Scientist: The binder covers a mix of aromatic and charged side chains, mostly on a helical stretch and neighbouring loop of a bacterial RelE/ParE family toxin from a type II toxin-antitoxin system.

The target is: MQRVDIDVNFGHALNHFYTTPSGQCPVKDYLTSLPDKDRQKVAWVLTLIRDFQIVPKEYFKKLQSTEGIWEVRSSHGGNAVRLLGFMHEGNLVVLTNGFSKKSQKTPAQEIALAEQRKKDYEKRQEKG

The starting 64-residue minibinder is: SMTVPEFKVYARRKFEEAWEEMRRVVEDGSLGEKEKKRRRKQNDNKYMDLLEEVDEFKRAVAAQ

Backbone model:
């Protein structure tokens, strides 16, 4: 049982939620706004990404033609949830923003925001 | 009718089974992608059904 617990056996390559300089957490705010079942499905997907080293692209994929942005993908009851983020130091997924999508295209504005937040995160990590 | 402690044990076991089944599907190199996708969908649905089962239990307890 303990070896199948989500904790520690797969290291701490955990999903990390980006925080703004003022301390707000956009991904947490977005997830809190979702219906309970949609949020619970996202948690399942995030746990799968944390525990598995190779994750099917229907759940997690790198977006082409971006500055290293990855997309977490979750669906329930026709609601398509997307979380954007990036890999930090090879094994940490830093999630920067979330949105609901009715098409397969990721809006350019959300990608640009994720890229901006990636730069902000990396700048702050260099200082401390 | 299960007690709260009994249900917690039952639910944990069922979630663990769904988790291990997903790991097996992901790691099975002998399955084609269509079959893997089908099994992943089945497992996702099982997880969502377990969540509904938990909610039904919570409602039954609250109605006492």
């Amino acid at each position: 049982m303990q070896r199948v617990d989500i904790d520690v056996n797969f290291g701490h390559a955990l999903n990390h939620f980006y925080t703004t300089p003022s301390g707000q957490c956009p991904v947490k705010d977005y997830l809190t706004s979702l219906p309970d079942k949609d949020r619970q499905k996202v948690a399942w997907v995030l746990t799968l990404i944390r525990d598995f080293q190779i994750v099917p692209k229907e759940y997690f994929k790198k977006l082409q033609s971006t500055e290293g942005i990855w997309e977490v993908r979750s669906s329930h009851g026709g609601n398509a949830v997307r979380l954007l983020g990036f890999m930090h130091e090879g094994n940490l997924v830093v999630l920067t923003n979330g949105f609901s999508k009715k098409s397969q295209k990721t809006p350019a504005q959300e990608i640009a925001l994720a890229e901006q937040r990636k730069k902000d995160y990396e700048k702050r990590q260099e200082k401390g | 009718s299960m007690t709260v402690p009994e249900f917690k044990v039952y639910a944990r076991r069922k979630f663990e089974e769904a988790w291990e089944e997903m790991r097996r599907v992901v790691e099975d190199g002998s399955l084609g992608e269509k079959e893997k996708k089908r099994r992943r969908k089945q497992n996702d649905n099982k997880y969502m059904d377990l969540l509904e089962e938990v909610d039904e239990f919570k409602r039954a307890v609250a109605a006492q």

Colleague: Binder helix 1 lies against target W44 and F52, while helix 2 reaches target K37, K41 and E58. All structures and outcomes here are computed predictions of binding, not measurements. Each variant is compared with the template, the best design so far.

Scientist: What does D44W do in binder helix 2?

Colleague: It ranks lower. The aspartate forms a salt bridge with target K41 and hydrogen bonds with target W44 and Y59. The variant has no reliable placement, but a bulky tryptophan probably cannot replace that polar network.

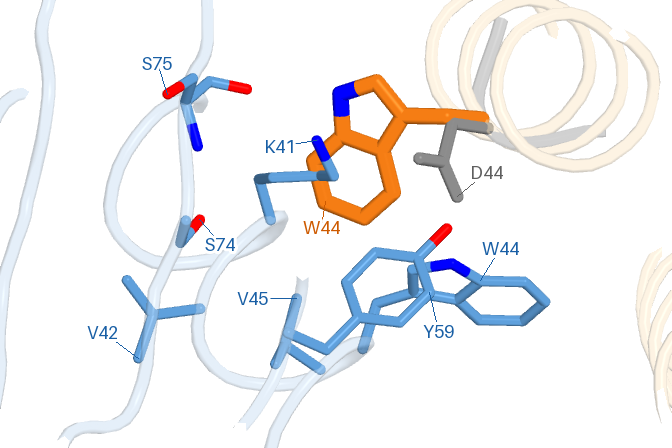
D44W is overlaid on the template's pose near target K41, W44 and Y59, with the old side chain gray, the new orange and target residues blue. These views use one predicted model apiece and draw its polar contacts as dashes; a bond that most other predictions lack is treated as absent in the text.

Scientist: And R40W/D44G?

Colleague: The pair underperforms in silico. It removes the arginine that touches target P56 and pairs with E58, along with the aspartate's network. Glycine may also loosen the helix, but the pose is uncertain and neither mutation can be blamed alone.

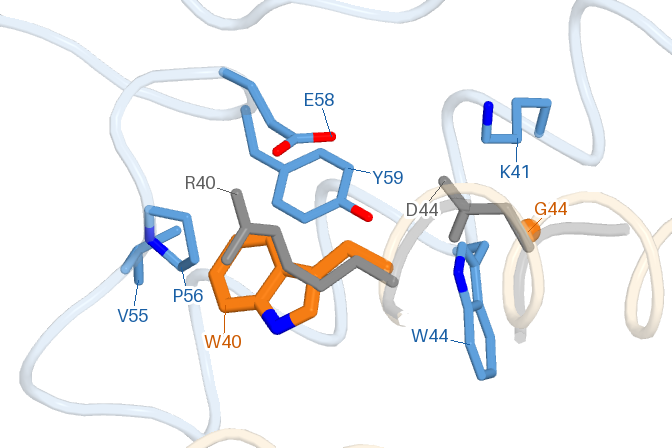
R40W/D44G is overlaid on the template's pose near target K41, P56, E58 and Y59.

Scientist: What about R40F alone?

Colleague: It ranks about level, so the template stays. Phenylalanine keeps contact with target P56 but gives up the E58 salt bridge. The pose shifts and binder D44 no longer sits near target E58, so reduced repulsion may offset the loss.

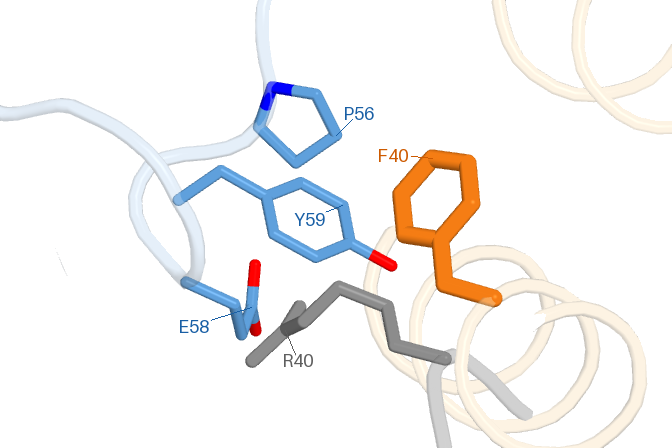
R40F is shown with target P56, E58 and Y59.

Scientist: How does W19K fare in helix 1?

Colleague: It outperforms the template in silico by a wide margin and replaces it. Tryptophan lies against target W44, T47, L48, D51 and F52. Lysine still touches both aromatic rings and adds a salt bridge to D51, despite target R50 nearby. Binder R23 also gains a hydrogen bond to that aspartate's backbone. A slender chain with a charged tip seems to suit this partly oily, partly polar spot.

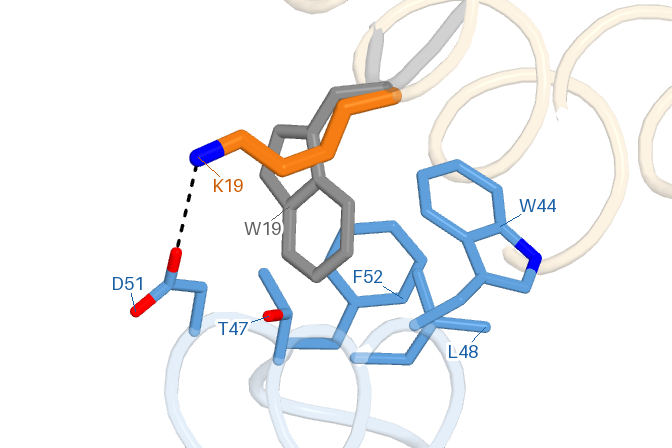
W19K is shown with target W44, D51 and F52, the old binder overlaid on the new pose.

Scientist: With that lysine in place, what does R40K do?

Colleague: It ranks far lower. Like arginine, lysine touches target P56 and pairs with E58. The pose shifts, but the contacts do not explain so large a drop.

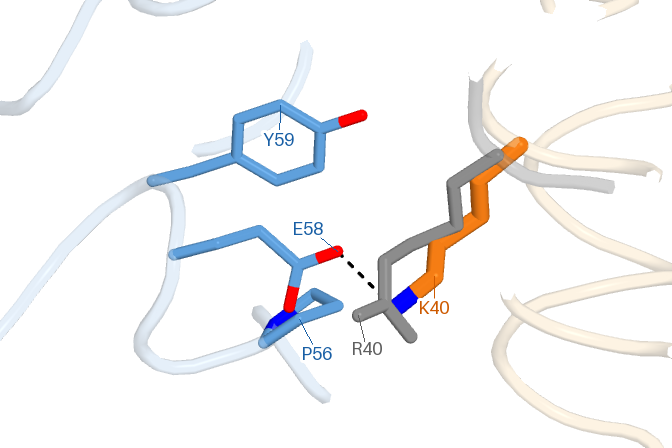
R40K appears beside target P56, E58 and Y59.

Scientist: And D28N, in the binder's loop?

Colleague: The ranking is essentially unchanged. Neither residue makes lasting contact with the target, and the template keeps its aspartate.

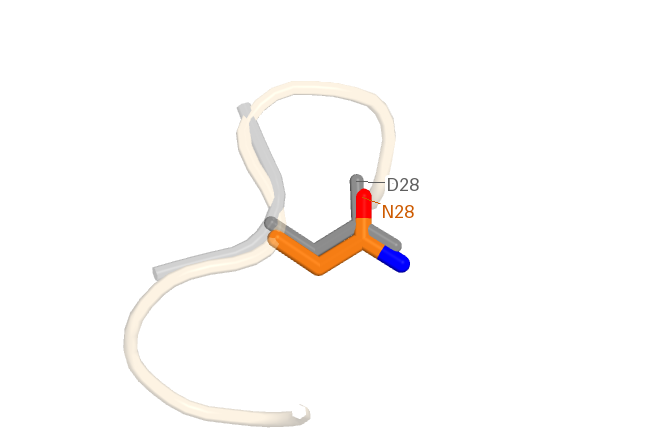
D28N is shown with no target residue near enough to draw.

Scientist: What happens with E52I in helix 2?

Colleague: It is expected to hurt. Glutamate forms a salt bridge with target K37, which isoleucine only grazes. Binder Y47 gains packing against target Q40, apparently too little to replace the charge pair.

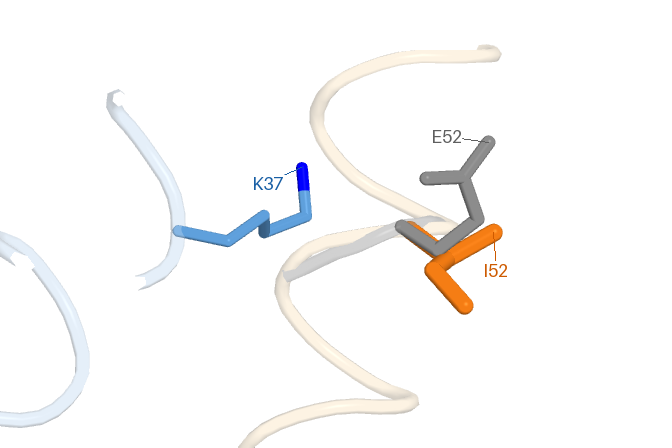
E52I is shown beside target K37.

Scientist: How about E27N/E52D?

Colleague: This variant ranks higher and becomes the template. Aspartate keeps the salt bridge to target K37 on a shorter side chain. In helix 1, the asparagine brushes target I54, where glutamate has no stable contact. Either mutation, or both, could account for the gain.

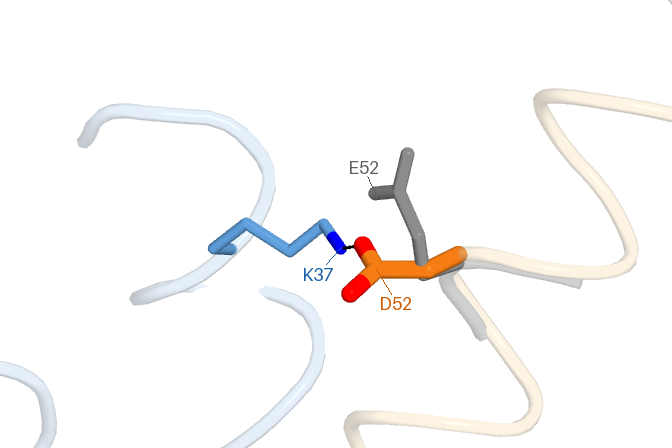
E52D is shown beside target K37.

Scientist: What does L51M do next door?

Colleague: It is expected to help, and is carried forward. Both side chains rest against target Q40, but packing grows elsewhere: binder M22 meets target W44, binder D44 meets target Y59, and binder Y47 meets target Q40. Flexible, unbranched methionine may let both helices settle more snugly.

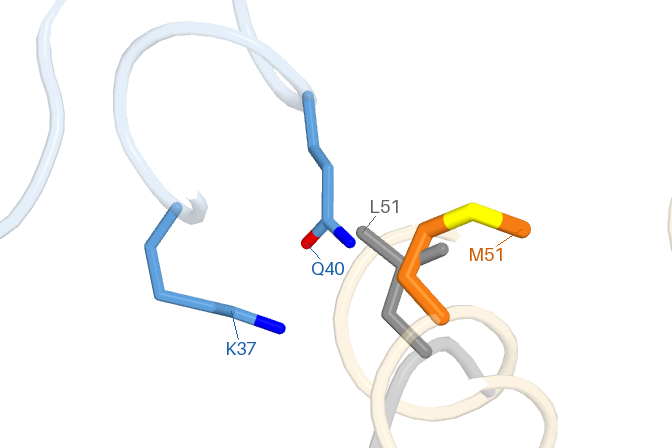
L51M appears with target K37 and Q40.

Scientist: Back in helix 1, what about K19H?

Colleague: It roughly ties, so lysine stays. Histidine trades the salt bridge with target D51 for a hydrogen bond, keeping contact with target F52 but not W44. A polar partner for D51 may matter more than a full charge.

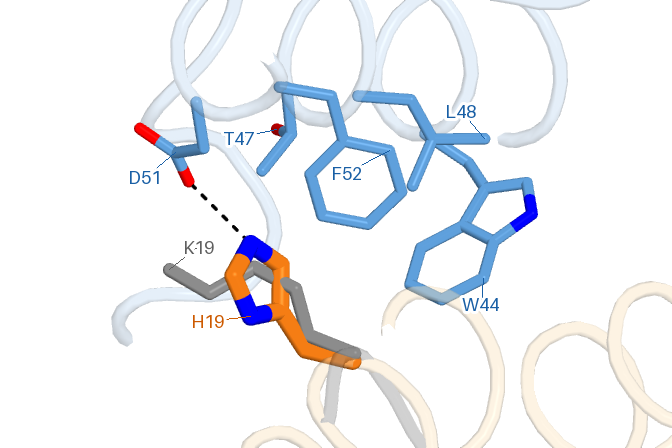
K19H is shown with target W44, D51 and F52, the old binder overlaid on the new pose.

Scientist: And G32S?

Colleague: It makes no real difference in silico and is left out. This binder loop position has no consistent target contact with either residue.

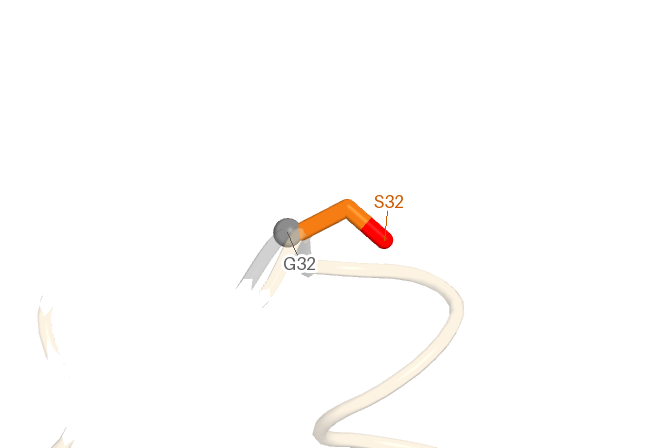
G32S is shown without target residues, as none is close.

Scientist: What comes of N27G/M48R?

Colleague: It underperforms heavily in silico. Binder M48 nestles against target K37, K41 and H76, with a backbone hydrogen bond to K37. Arginine holds none of these, and glycine loses the light touch on target I54, although binder D55 gains a salt bridge to target K37. A positive charge may be unwelcome among those lysines, or glycine may weaken helix 1; the variant cannot separate the two.

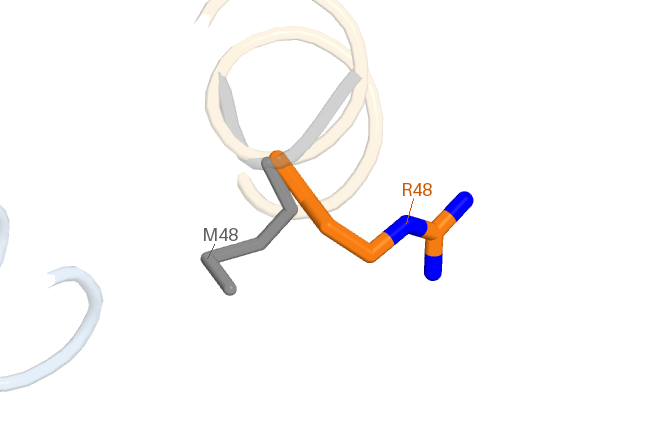
M48R is shown with the old binder overlaid on the new pose and no target residue near enough to draw.

Scientist: How does K19Q/M22E compare?

Colleague: It ranks far lower, with no dependable pose. In the template, binder K19 pairs with target D51, and binder M22 sits against target W44, L48 and F52. Removing the charge pair and putting an acid on that hydrophobic patch are both plausible costs.

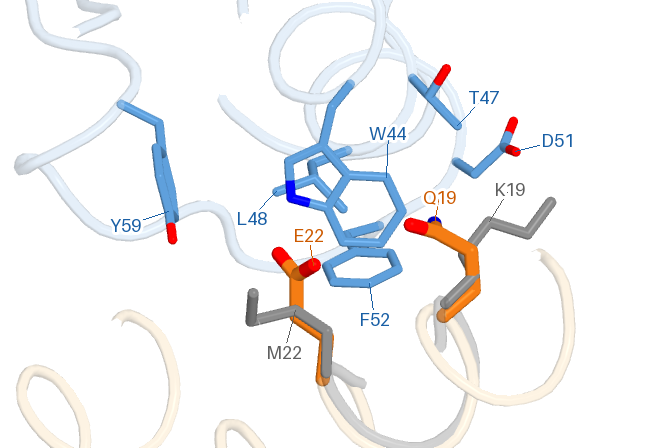
K19Q/M22E is overlaid on the template's pose near target W44, L48, D51 and F52.

Scientist: What about R40M?

Colleague: It comes out about even, and arginine stays. Methionine keeps contact with target P56 and Y59 and touches E58 without a salt bridge. The binder's own K37 pairs with target E58 instead, which may compensate, while binder E33 replaces D44 as the acid near that glutamate.

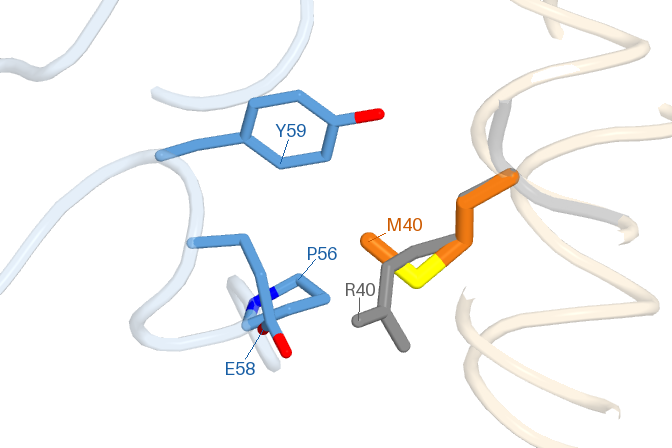
R40M is shown with target P56, E58 and Y59, the old binder overlaid on the new pose.

Scientist: And R23H in helix 1?

Colleague: The ranking hardly moves, so the template stands. Histidine still lies against target F52 but loses the hydrogen bond to the D51 backbone. Binder K19 exchanges target F52 for T47, and binder M22 loses target W44, suggesting some tolerance for rearrangement.

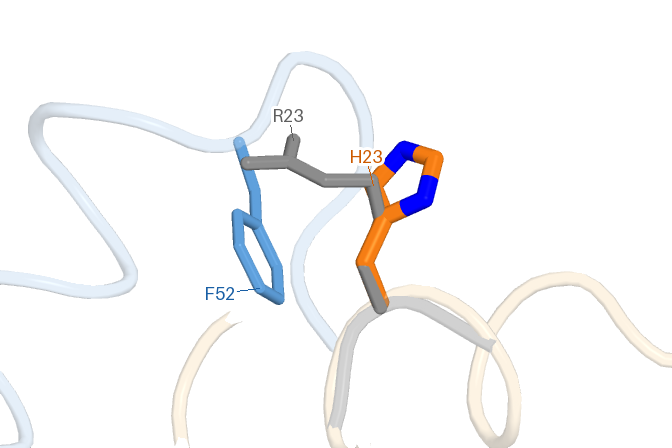
R23H is shown with target F52, the old binder overlaid on the new pose.

Scientist: What does V26I do?

Colleague: It ranks alongside the template and is not kept. Valine touches target F52, P56 and I54; the larger isoleucine drops I54. Binder R23 loses its backbone hydrogen bond while binder K19 gains packing against target T47 and D51, perhaps an even trade.

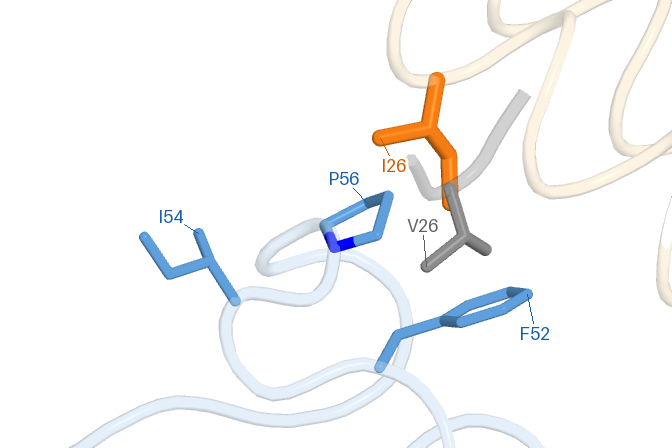
V26I appears with target F52, I54 and P56.

Scientist: Which design ranks highest overall?

Colleague: The one carrying W19K/E27N/L51M/E52D, which ranks far above the start and has a confidently predicted interface.

Its sequence is: SMTVPEFKVYARRKFEEAKEEMRRVVNDGSLGEKEKKRRRKQNDNKYMDLMDEVDEFKRAVAAQ

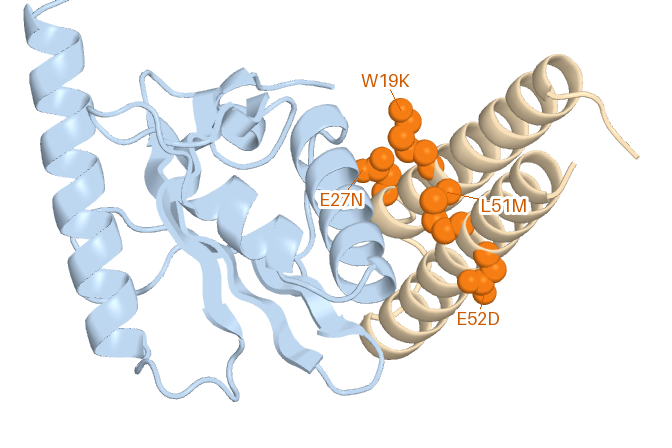
The final complex shows the target in pale blue and the binder in pale orange, with W19K/E27N/L51M/E52D as orange spheres.

Scientist: So what does this target want from a binder?

Colleague: On binder helix 1, the predictions favor lysine or histidine at 19 as a partner for target D51. They pair this with hydrophobic side chains at 22 and 26, covering target W44, L48, F52 and P56, and arginine or histidine at 23 against F52.

On helix 2, they favor aspartate at 44 for target K41, W44 and Y59, methionine at 51, and an acid at 52 facing target K37. Binder Y47 and M48 supply packing, though neither is varied alone. Position 40 accepts arginine, methionine or, in the starting design, phenylalanine.

The predictions argue against tryptophan at binder 19 or 44, lysine at 40 and isoleucine at 52. With less certainty, since these come from paired mutations, they also discourage glycine in the helices and charges in place of binder M22 or M48.